Designing a minibinder against a lichenan-specific enzyme IIB

A cysteine sat at the foot of a glycine-rich loop in the site on this target, the IIB component of a bacterial lichenan-specific phosphotransferase system (PTS). The binder was a helical miniprotein of 82 residues. Every structure and outcome here was computed, and however believable the effects on binding, none was measured.

Target sequence: MKILLVCAGGMSTSLVMKKIRAAFGEDEADWSVNADSVENLEQIIDDYDVVLLGPQIGYKKNQLLEMAKEKNKPLDVINSMDYGMGNGINILKQIKKMINK

Starting binder: GEEEGGFSEEFIREAFLDTREAIRMLFRRRESPEESAEKSREYIEGDYRLDRENAAESLKPLVERLYRELLELLERLYRRAQ

Predicted complex (target, then binder):
């Protein structure tokens, strides 16, 4: 599973990414988390299995959802409190719900 | 819910740094300074609204200061782009 975290600038030093990776267990041994700018999303979305928007850009969800659906890529906004508190376990649960349709 | 379980200072500062980089990128890549400024303002307001809603009261002065710093950066970059 290749997870893409999307934010305004796409900084790879996101504390949330570290918290998500730390929540990985044996079932996620081959999973990855990467970050990029929302400005690049359409160009790179095909390289990923699931897309999460940072809550600061949550207002862009409706704009991006149609493109993501056309490409069969689940896309949603990270729960804002889990993001801001670095609750990687809860964010991983959200990711698993998004991919287990 | 500001008293307990609110956004940490570390995550507020991380969001600021990310938005600062986004603004700089928009002014390097956009055809129109007006479009770059409009999108930059949306990013700044997105941070501000989220941080105001979720930061502990003790962190509100930081939130206000970072908001002002981003607006000042936007003004400077817009003026340079003329």
């Amino acid at each position: 599973m290749k997870i893409l975290l999307v934010c305004a600038g796409g900084m790879s030093t996101s504390l949330v990414m570290k918290k998500i990776r730390a929540a990985f267990g044996e079932d996620e041994a081959d999973w990855s988390v990467n970050a990029d700018s929302v400005e690049n999303l359409e160009q790179i979305i095909d390289d990923y299995d699931v897309v999460l928007l940072g809550p600061q850009i949550g207002y862009k969800k409706n704009q991006l959802l149609e493109m993501a659906k056309e490409k069969n890529k689940p896309l949603d906004v990270i729960n804002s409190m889990d993001y801001g508190m670095g609750n990687g376990i809860n964010i991983l649960k959200q990711i698993k719900k998004m991919i287990n349709k | 819910g500001e008293e307990e379980g609110g956004f940490s200072e570390e995550f507020i500062r991380e969001a600021f740094l990310d938005t600062r980089e986004a603004i700089r990128m928009l002014f390097r890549r956009r055809e129109s300074p007006e479009e770059s400024a409009e999108k930059s303002r949306e990013y700044i307001e997105g941070d501000y609204r989220l941080d105001r809603e979720n930061a502990a009261e003790s962190l509100k002065p930081l939130v206000e200061r970072l908001y002002r710093e981003l607006l000042e950066l936007l003004e400077r970059l817009y003026r340079r782009a003329q």

The binder's first helix lay across the target's C7 to M11 stretch, with binder D18 hydrogen-bonded to the backbone there. Its second helix reached target E39 and the region from P55 to K60. Each round was built on the best design so far, called the baseline, and compared with it.

Round 1, F7->N/R29->Y/R30->E, was predicted to be severely damaging, and the model could not place the binder reliably. In the binder's opening loop, F7 had rested against target S80, M81 and G84, a surface that a small polar asparagine would cover poorly. Binder R29 had only grazed target N40, but R30 had formed a salt bridge with target E39, and glutamate could turn that attraction into repulsion. The effects could not be separated.

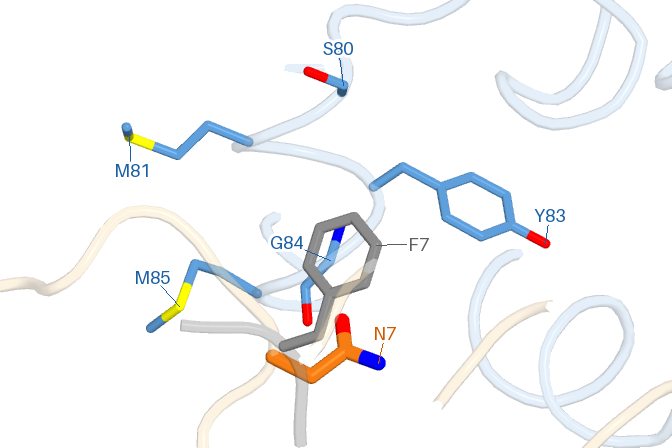
F7->N near target S80, M81 and G84, with the old side chain gray, the new one orange and target residues blue, as in all close-ups. In every panel, a dashed line is a polar contact in that particular model; the description keeps to bonds found in a majority of the models.

In round 2, E14->H/Y43->H was predicted to bind worse. On the second helix, Y43 had lain against target A8, V38, I57 and K60 and hydrogen-bonded to target E39. The smaller histidine kept only A8, while finding a hydrogen bond to target Y59. On the first helix, H14 gave up the glutamate's contact with target L15 and just brushed target S12. The reduced coverage may have contributed.

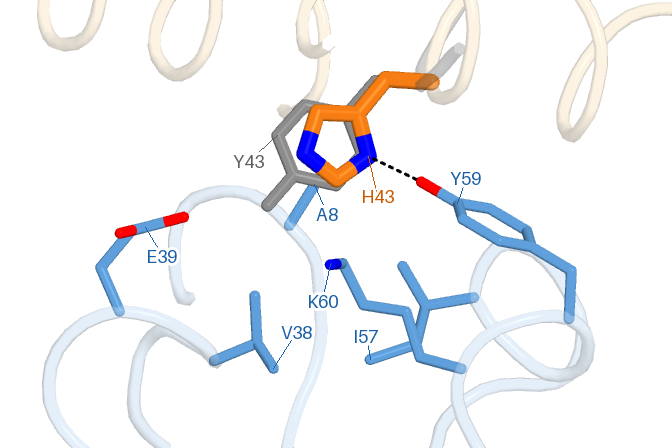
Y43->H among target A8, V38, E39, I57, Y59 and K60.

Round 3 brought E10->V/A15->N/R29->H/R30->A and a prediction of far worse binding, with no dependable complex. Binder E10 had leaned on target L15, while binder A15 and R29 had only skimmed target Q56 and N40. As in round 1, both loop arginines were gone, including the salt bridge from R30 to target E39, which suggested that positive charge was useful there.

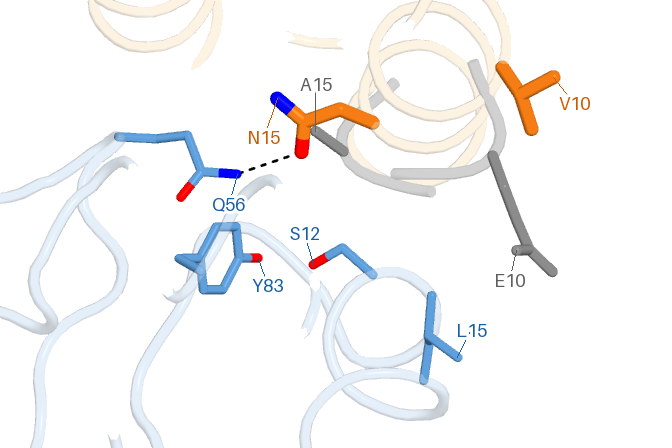
A15->N and E10->V near target S12, L15, Q56 and Y83.

F7->Q/F11->Y/D18->S/L50->Y, in round 4, was predicted to be very damaging and left the binder's position uncertain. Binder D18 had bonded to the backbone of target A8 through M11. Such loops offer backbone NH groups that suit a carboxylate, and a short, neutral serine would be a weak substitute. The other changes added polar groups where binder F7 met target M81, F11 met target L15 and V16, and L50 met target P55, so several causes were possible.

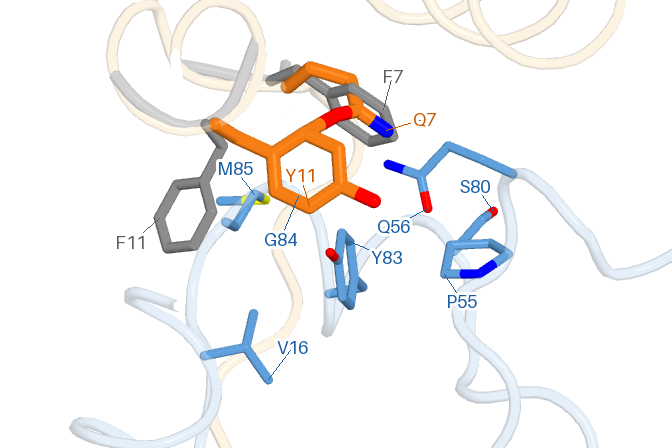
F11->Y and F7->Q, laid onto the baseline pose, near target V16, S80, Y83, G84 and M85.

Much worse binding was predicted for round 5, F11->I/K39->E/Y43->F/L50->V, which yielded no trustworthy arrangement. Binder K39 had formed a salt bridge with target E39, and the hydroxyl of binder Y43 could reach the same acid. The changes reversed that charge and removed that hydroxyl. They also put smaller, branched side chains against target L15 and P55, perhaps loosening those contacts too.

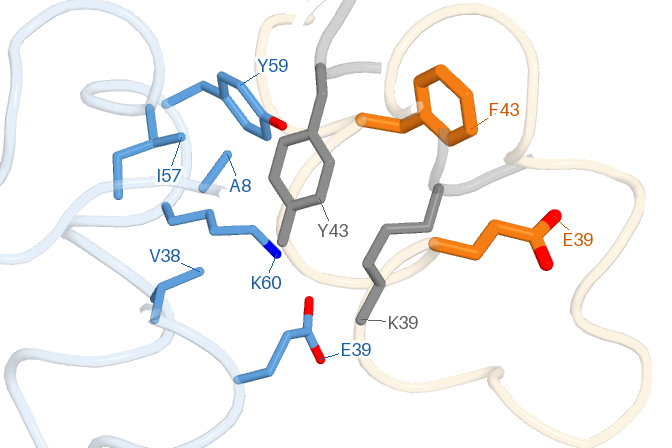
Y43->F and K39->E, laid onto the baseline pose, near target A8, V38, E39 and K60.

Round 6, E10->D/F11->M/L17->A/D18->G, was predicted to bind far worse, and the complex could not be modelled with confidence. Glycine removed the binder carboxylate at the target's loop and probably weakened the first helix as well. Binder E10 and F11 had both touched target L15, and binder L17 had been at the fringe of target M11. The loss of D18 was a likely cause, though it was not isolated.

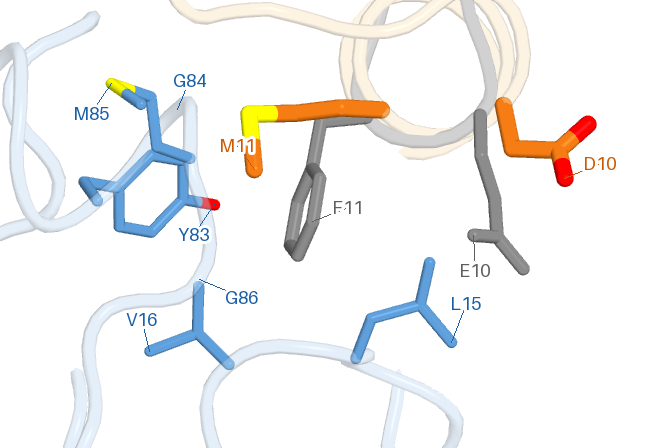
F11->M and E10->D, laid onto the baseline pose, near target L15, V16, Y83 and G84.

In round 7, G6->Y/D47->T/L50->F was predicted to be advantageous and became the baseline. On the second helix, F50 kept the leucine's contacts with target P55 and Q56 and extended to target S80, as a broader ring could. Binder Y6 and T47 made only glancing contacts, with target M85 and Q56. Elsewhere, binder M25 moved from target G9 to S37 and E39, and binder L26 also met target E39, while binder F7 left target S80 and binder N54 left target M81. F50 was a plausible contributor, but the credit belonged to the set.

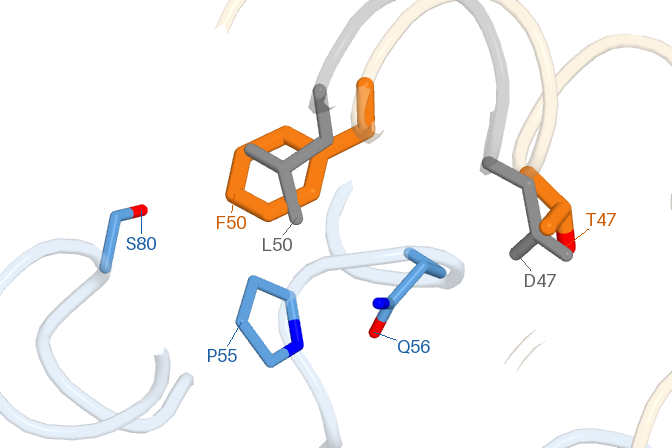
L50->F and D47->T beside target P55, Q56 and S80.

Round 8 tried E14->A/A22->F/E42->I/Y43->I, with severe predicted damage and no reliable placement. Binder A22 had sat against target A8, where a phenyl ring might not fit. In this baseline, binder E14 had hydrogen-bonded to target S14 and the backbone of L15, and binder Y43 to target E39, bonds the new side chains could not make. Binder E42 had bonded to target Y59 through its backbone, so the effect of isoleucine there was less clear.

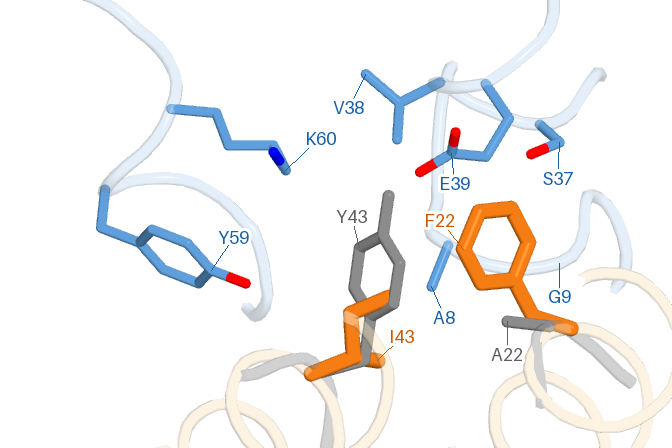
Y43->I and A22->F, laid onto the baseline pose, near target A8, V38, E39 and Y59.

Round 9's A15->D/E21->R was predicted to bind better, and both changes were carried forward. Binder A15 had scarcely reached the target, whereas D15 lay against target Q56 and hydrogen-bonded to it. Binder R21 kept the glutamate's contact with target M11 and added a hydrogen bond to the backbone of target G9, plausibly because arginine can donate to a carbonyl. These gains apparently outweighed the loss of binder E10's contact with target L15 and binder E14's contacts with target S12 and S14.

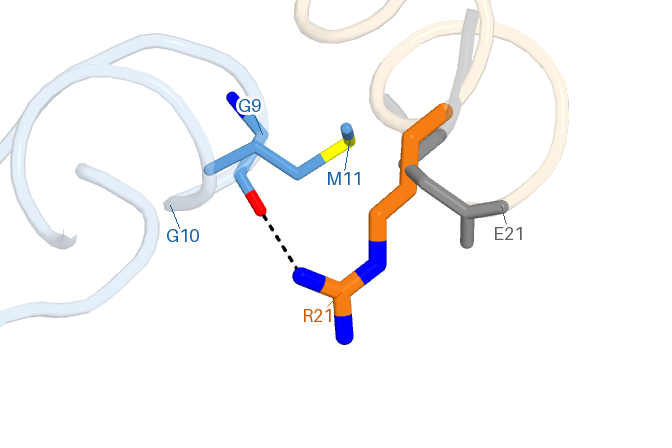
E21->R beside target G9, G10 and M11.

The prediction for round 10, E34->R/Y43->H, was worse binding. Binder position 34 had no lasting target contact with either side chain. Binder H43 hydrogen-bonded to target E39 and Y59 but again lost the tyrosine's reach to target V38, I57 and K60, and binder D15 sat less closely against target Q56. The histidine was the more obvious suspect, although an indirect effect of R34 remained possible.

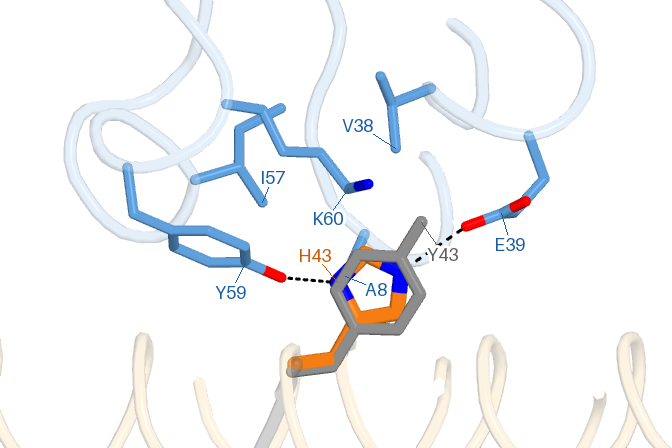
Y43->H with target A8, V38, E39, I57, Y59 and K60.

Round 11, E14->H/L59->R, was predicted to be tolerated, binding about as well as the baseline, and was not kept. Binder H14 retained contact with target L15, lay against target M11 and hydrogen-bonded to its backbone. Binder position 59, on the third helix, stayed clear of the target. The added contacts brought no evident benefit.

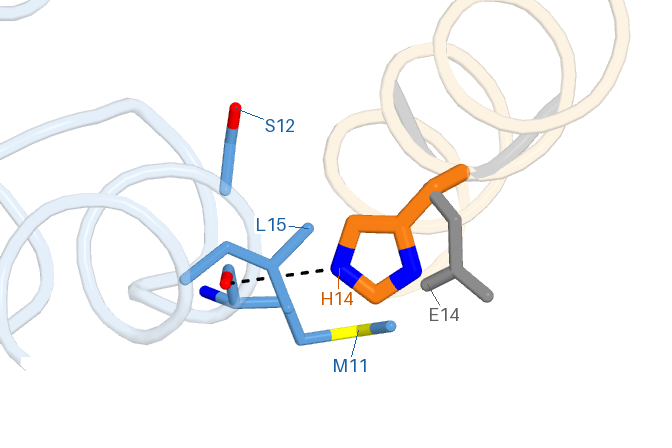
E14->H beside target M11, S12 and L15.

For round 12, E3->G/F11->L/E14->H/Y43->H, the prediction was better binding, and this became the baseline. Binder position 3 stayed off the interface, L11 touched target Y83 and G84 as the phenylalanine had, and H14 covered target M11 as well as L15. Binder H43 again covered less than tyrosine, touching target A8 and bonding to target E39 and, through the backbone, Y59. Elsewhere, binder D15 gained a hydrogen bond to target Y83, and binder D18 one to the backbone of target A8.

The smaller L11 may have let the first helix settle differently, but no change was isolated. Since Y43->H had also appeared in two designs predicted to bind worse, its value seemed to depend on context, or its cost was offset here.

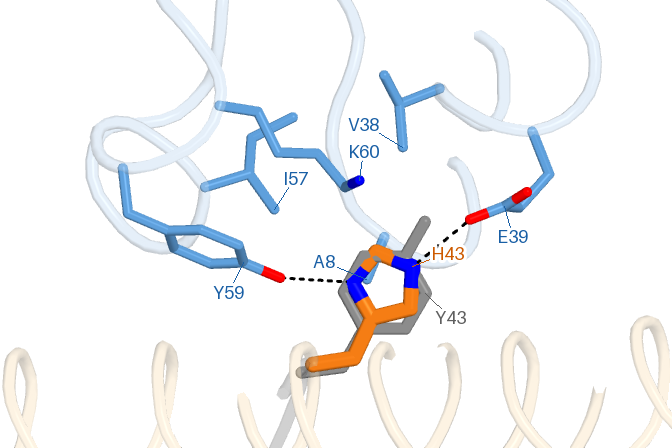
Y43->H near target A8, V38, E39, I57, Y59 and K60.

Round 13, D15->L/A22->D/M25->P/E42->P, was predicted to be highly damaging, with no credible complex. Leucine could not replace the hydrogen bonds from binder D15 to target S12, Q56 and Y83, and binder D22 put a charge where alanine had met target A8. The prolines risked distorting both helices, at binder M25, which had touched target S37, and binder E42, which had engaged target Y59 and K60.

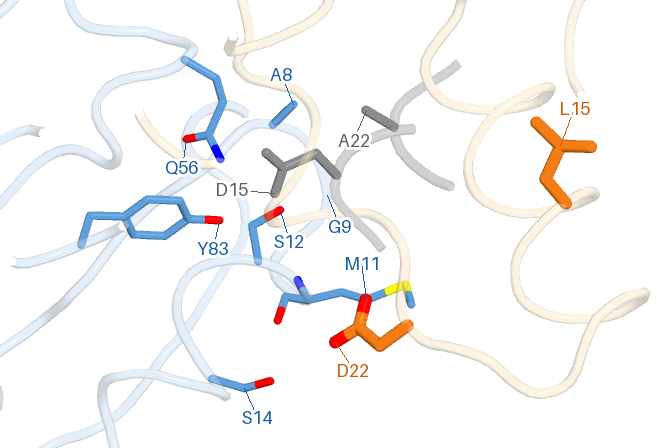
D15->L and A22->D, laid onto the baseline pose, near target A8, S12, Q56 and Y83.

R20->E/P33->I/S36->A was predicted to be tolerated in round 14, with essentially unchanged binding, so the baseline stood. None of these binder positions had a persistent target contact before or after, which fitted the result. Binder H14 picked up a hydrogen bond to the backbone of target M11, without apparent benefit.

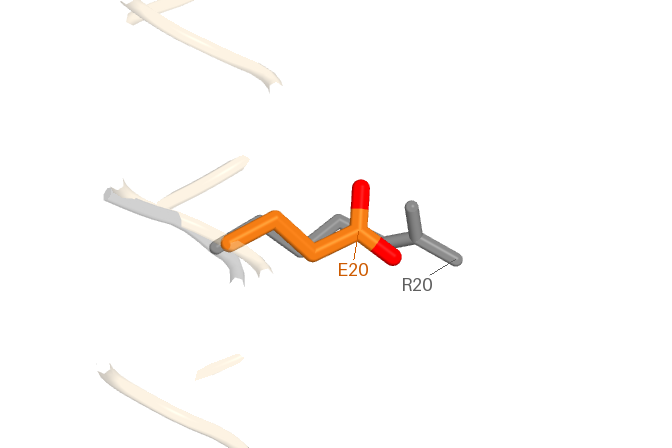
R20->E, with no target residue close enough to be drawn.

In round 15, D15->E/K39->E/E42->S was predicted to bind worse. The longer binder E15 still bonded to target Q56 and Y83 but lost target S12. Reversing the charge of binder K39 exchanged its salt bridge with target E39 for one with target K60, while binder S42 kept target Y59 but lost the glutamate's bridge to K60. Binder R29 also lost contacts with target E39. Either the poorer fit at position 15 or the weaker pairing with that target acid could have been responsible.

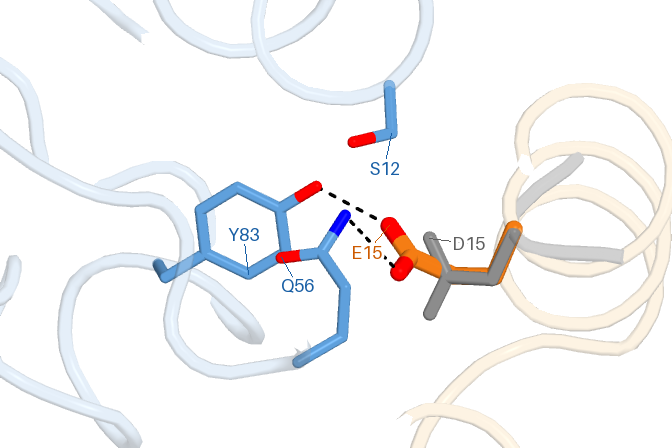
D15->E beside target S12, Q56 and Y83.

A large predicted loss of binding followed E42->V/G46->M/F50->H in round 16, where the docking became uncertain. Valine removed the salt bridge from binder E42 to target K60. Binder G46 had lain just within reach of target Q56 and Y59, possibly leaving little room for methionine. Binder F50 had spanned target P55, Q56, S80 and Y83, a patch that a smaller, more polar ring might fill poorly.

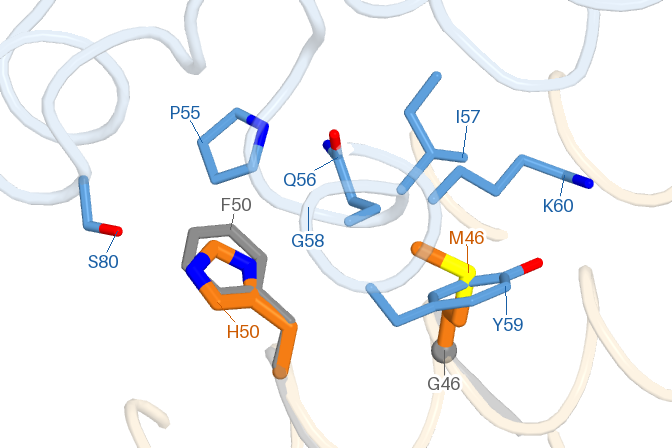
F50->H and G46->M, laid onto the baseline pose, near target P55, Q56, Y59 and S80.

Round 17, G5->V/D15->Y/D18->T/T19->Y, was predicted to bind much worse and gave no settled pose. It removed both binder aspartates, D18 from the backbone of target A8 through S12, and D15 from target S12, Q56 and Y83. Binder G5 and T19 had made only slight contact with target M85 and A8. Lost hydrogen bonds and crowding by the tyrosines were both reasonable explanations.

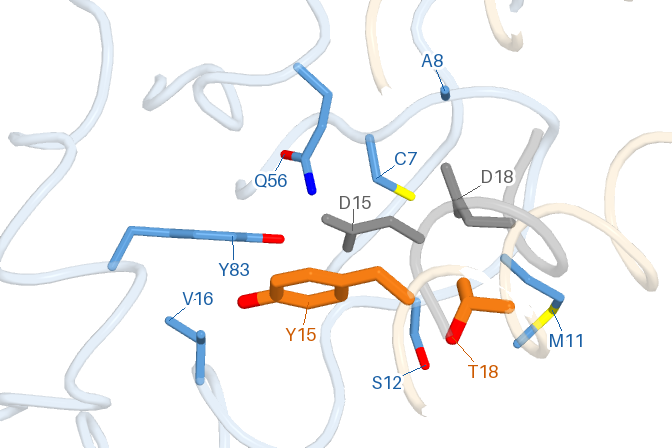
D18->T and D15->Y near target A8, M11, S12, Q56 and Y83.

The best design overall came from round 12. It carried E3->G/G6->Y/F11->L/E14->H/A15->D/E21->R/Y43->H/D47->T/L50->F and was predicted to bind far better than the start, with a confidently modelled interface.

Final binder: GEGEGYFSEELIRHDFLDTRRAIRMLFRRRESPEESAEKSREHIEGTYRFDRENAAESLKPLVERLYRELLELLERLYRRAQ

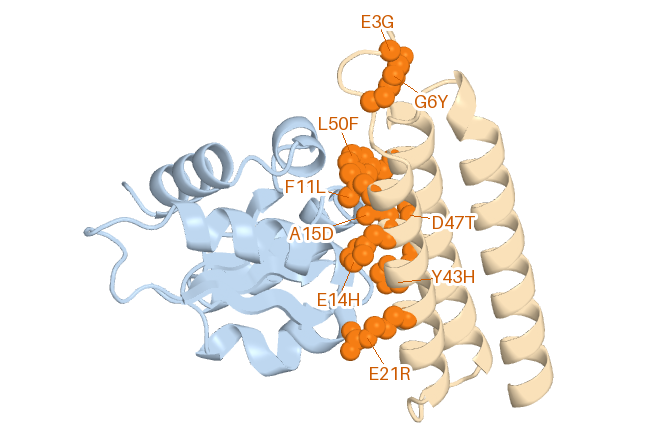
The whole final complex, with the target pale blue, the binder pale orange and side chains that differ from the start as orange spheres.

Although every round combined changes, the predictions favored a consistent pattern. At its centre were short acidic side chains on the binder's first helix, D18 against the backbone of target A8 to S12 and D15 among target S12, Q56 and Y83. Beside them, binder R21 bonded to target G9, binder H14 covered target M11 and L15, and a small residue at binder position 22 met target A8.

On one flank, the predictions favored nonpolar binder side chains, F7 and L11 over target Y83 and G84, and F50 across target P55, Q56, S80 and Y83. On the other, they favored binder R29 and K39 facing target E39, and binder E42 facing target K60. Tyrosine and histidine at binder position 43 could both hydrogen-bond to target E39, and neither won in every setting. Designs fared worse in the predictions when they replaced either central aspartate, stripped positive charge from around target E39, made binder position 7 or 50 more polar, added bulk at binder position 19, 22 or 46, or put prolines within the contacting helices.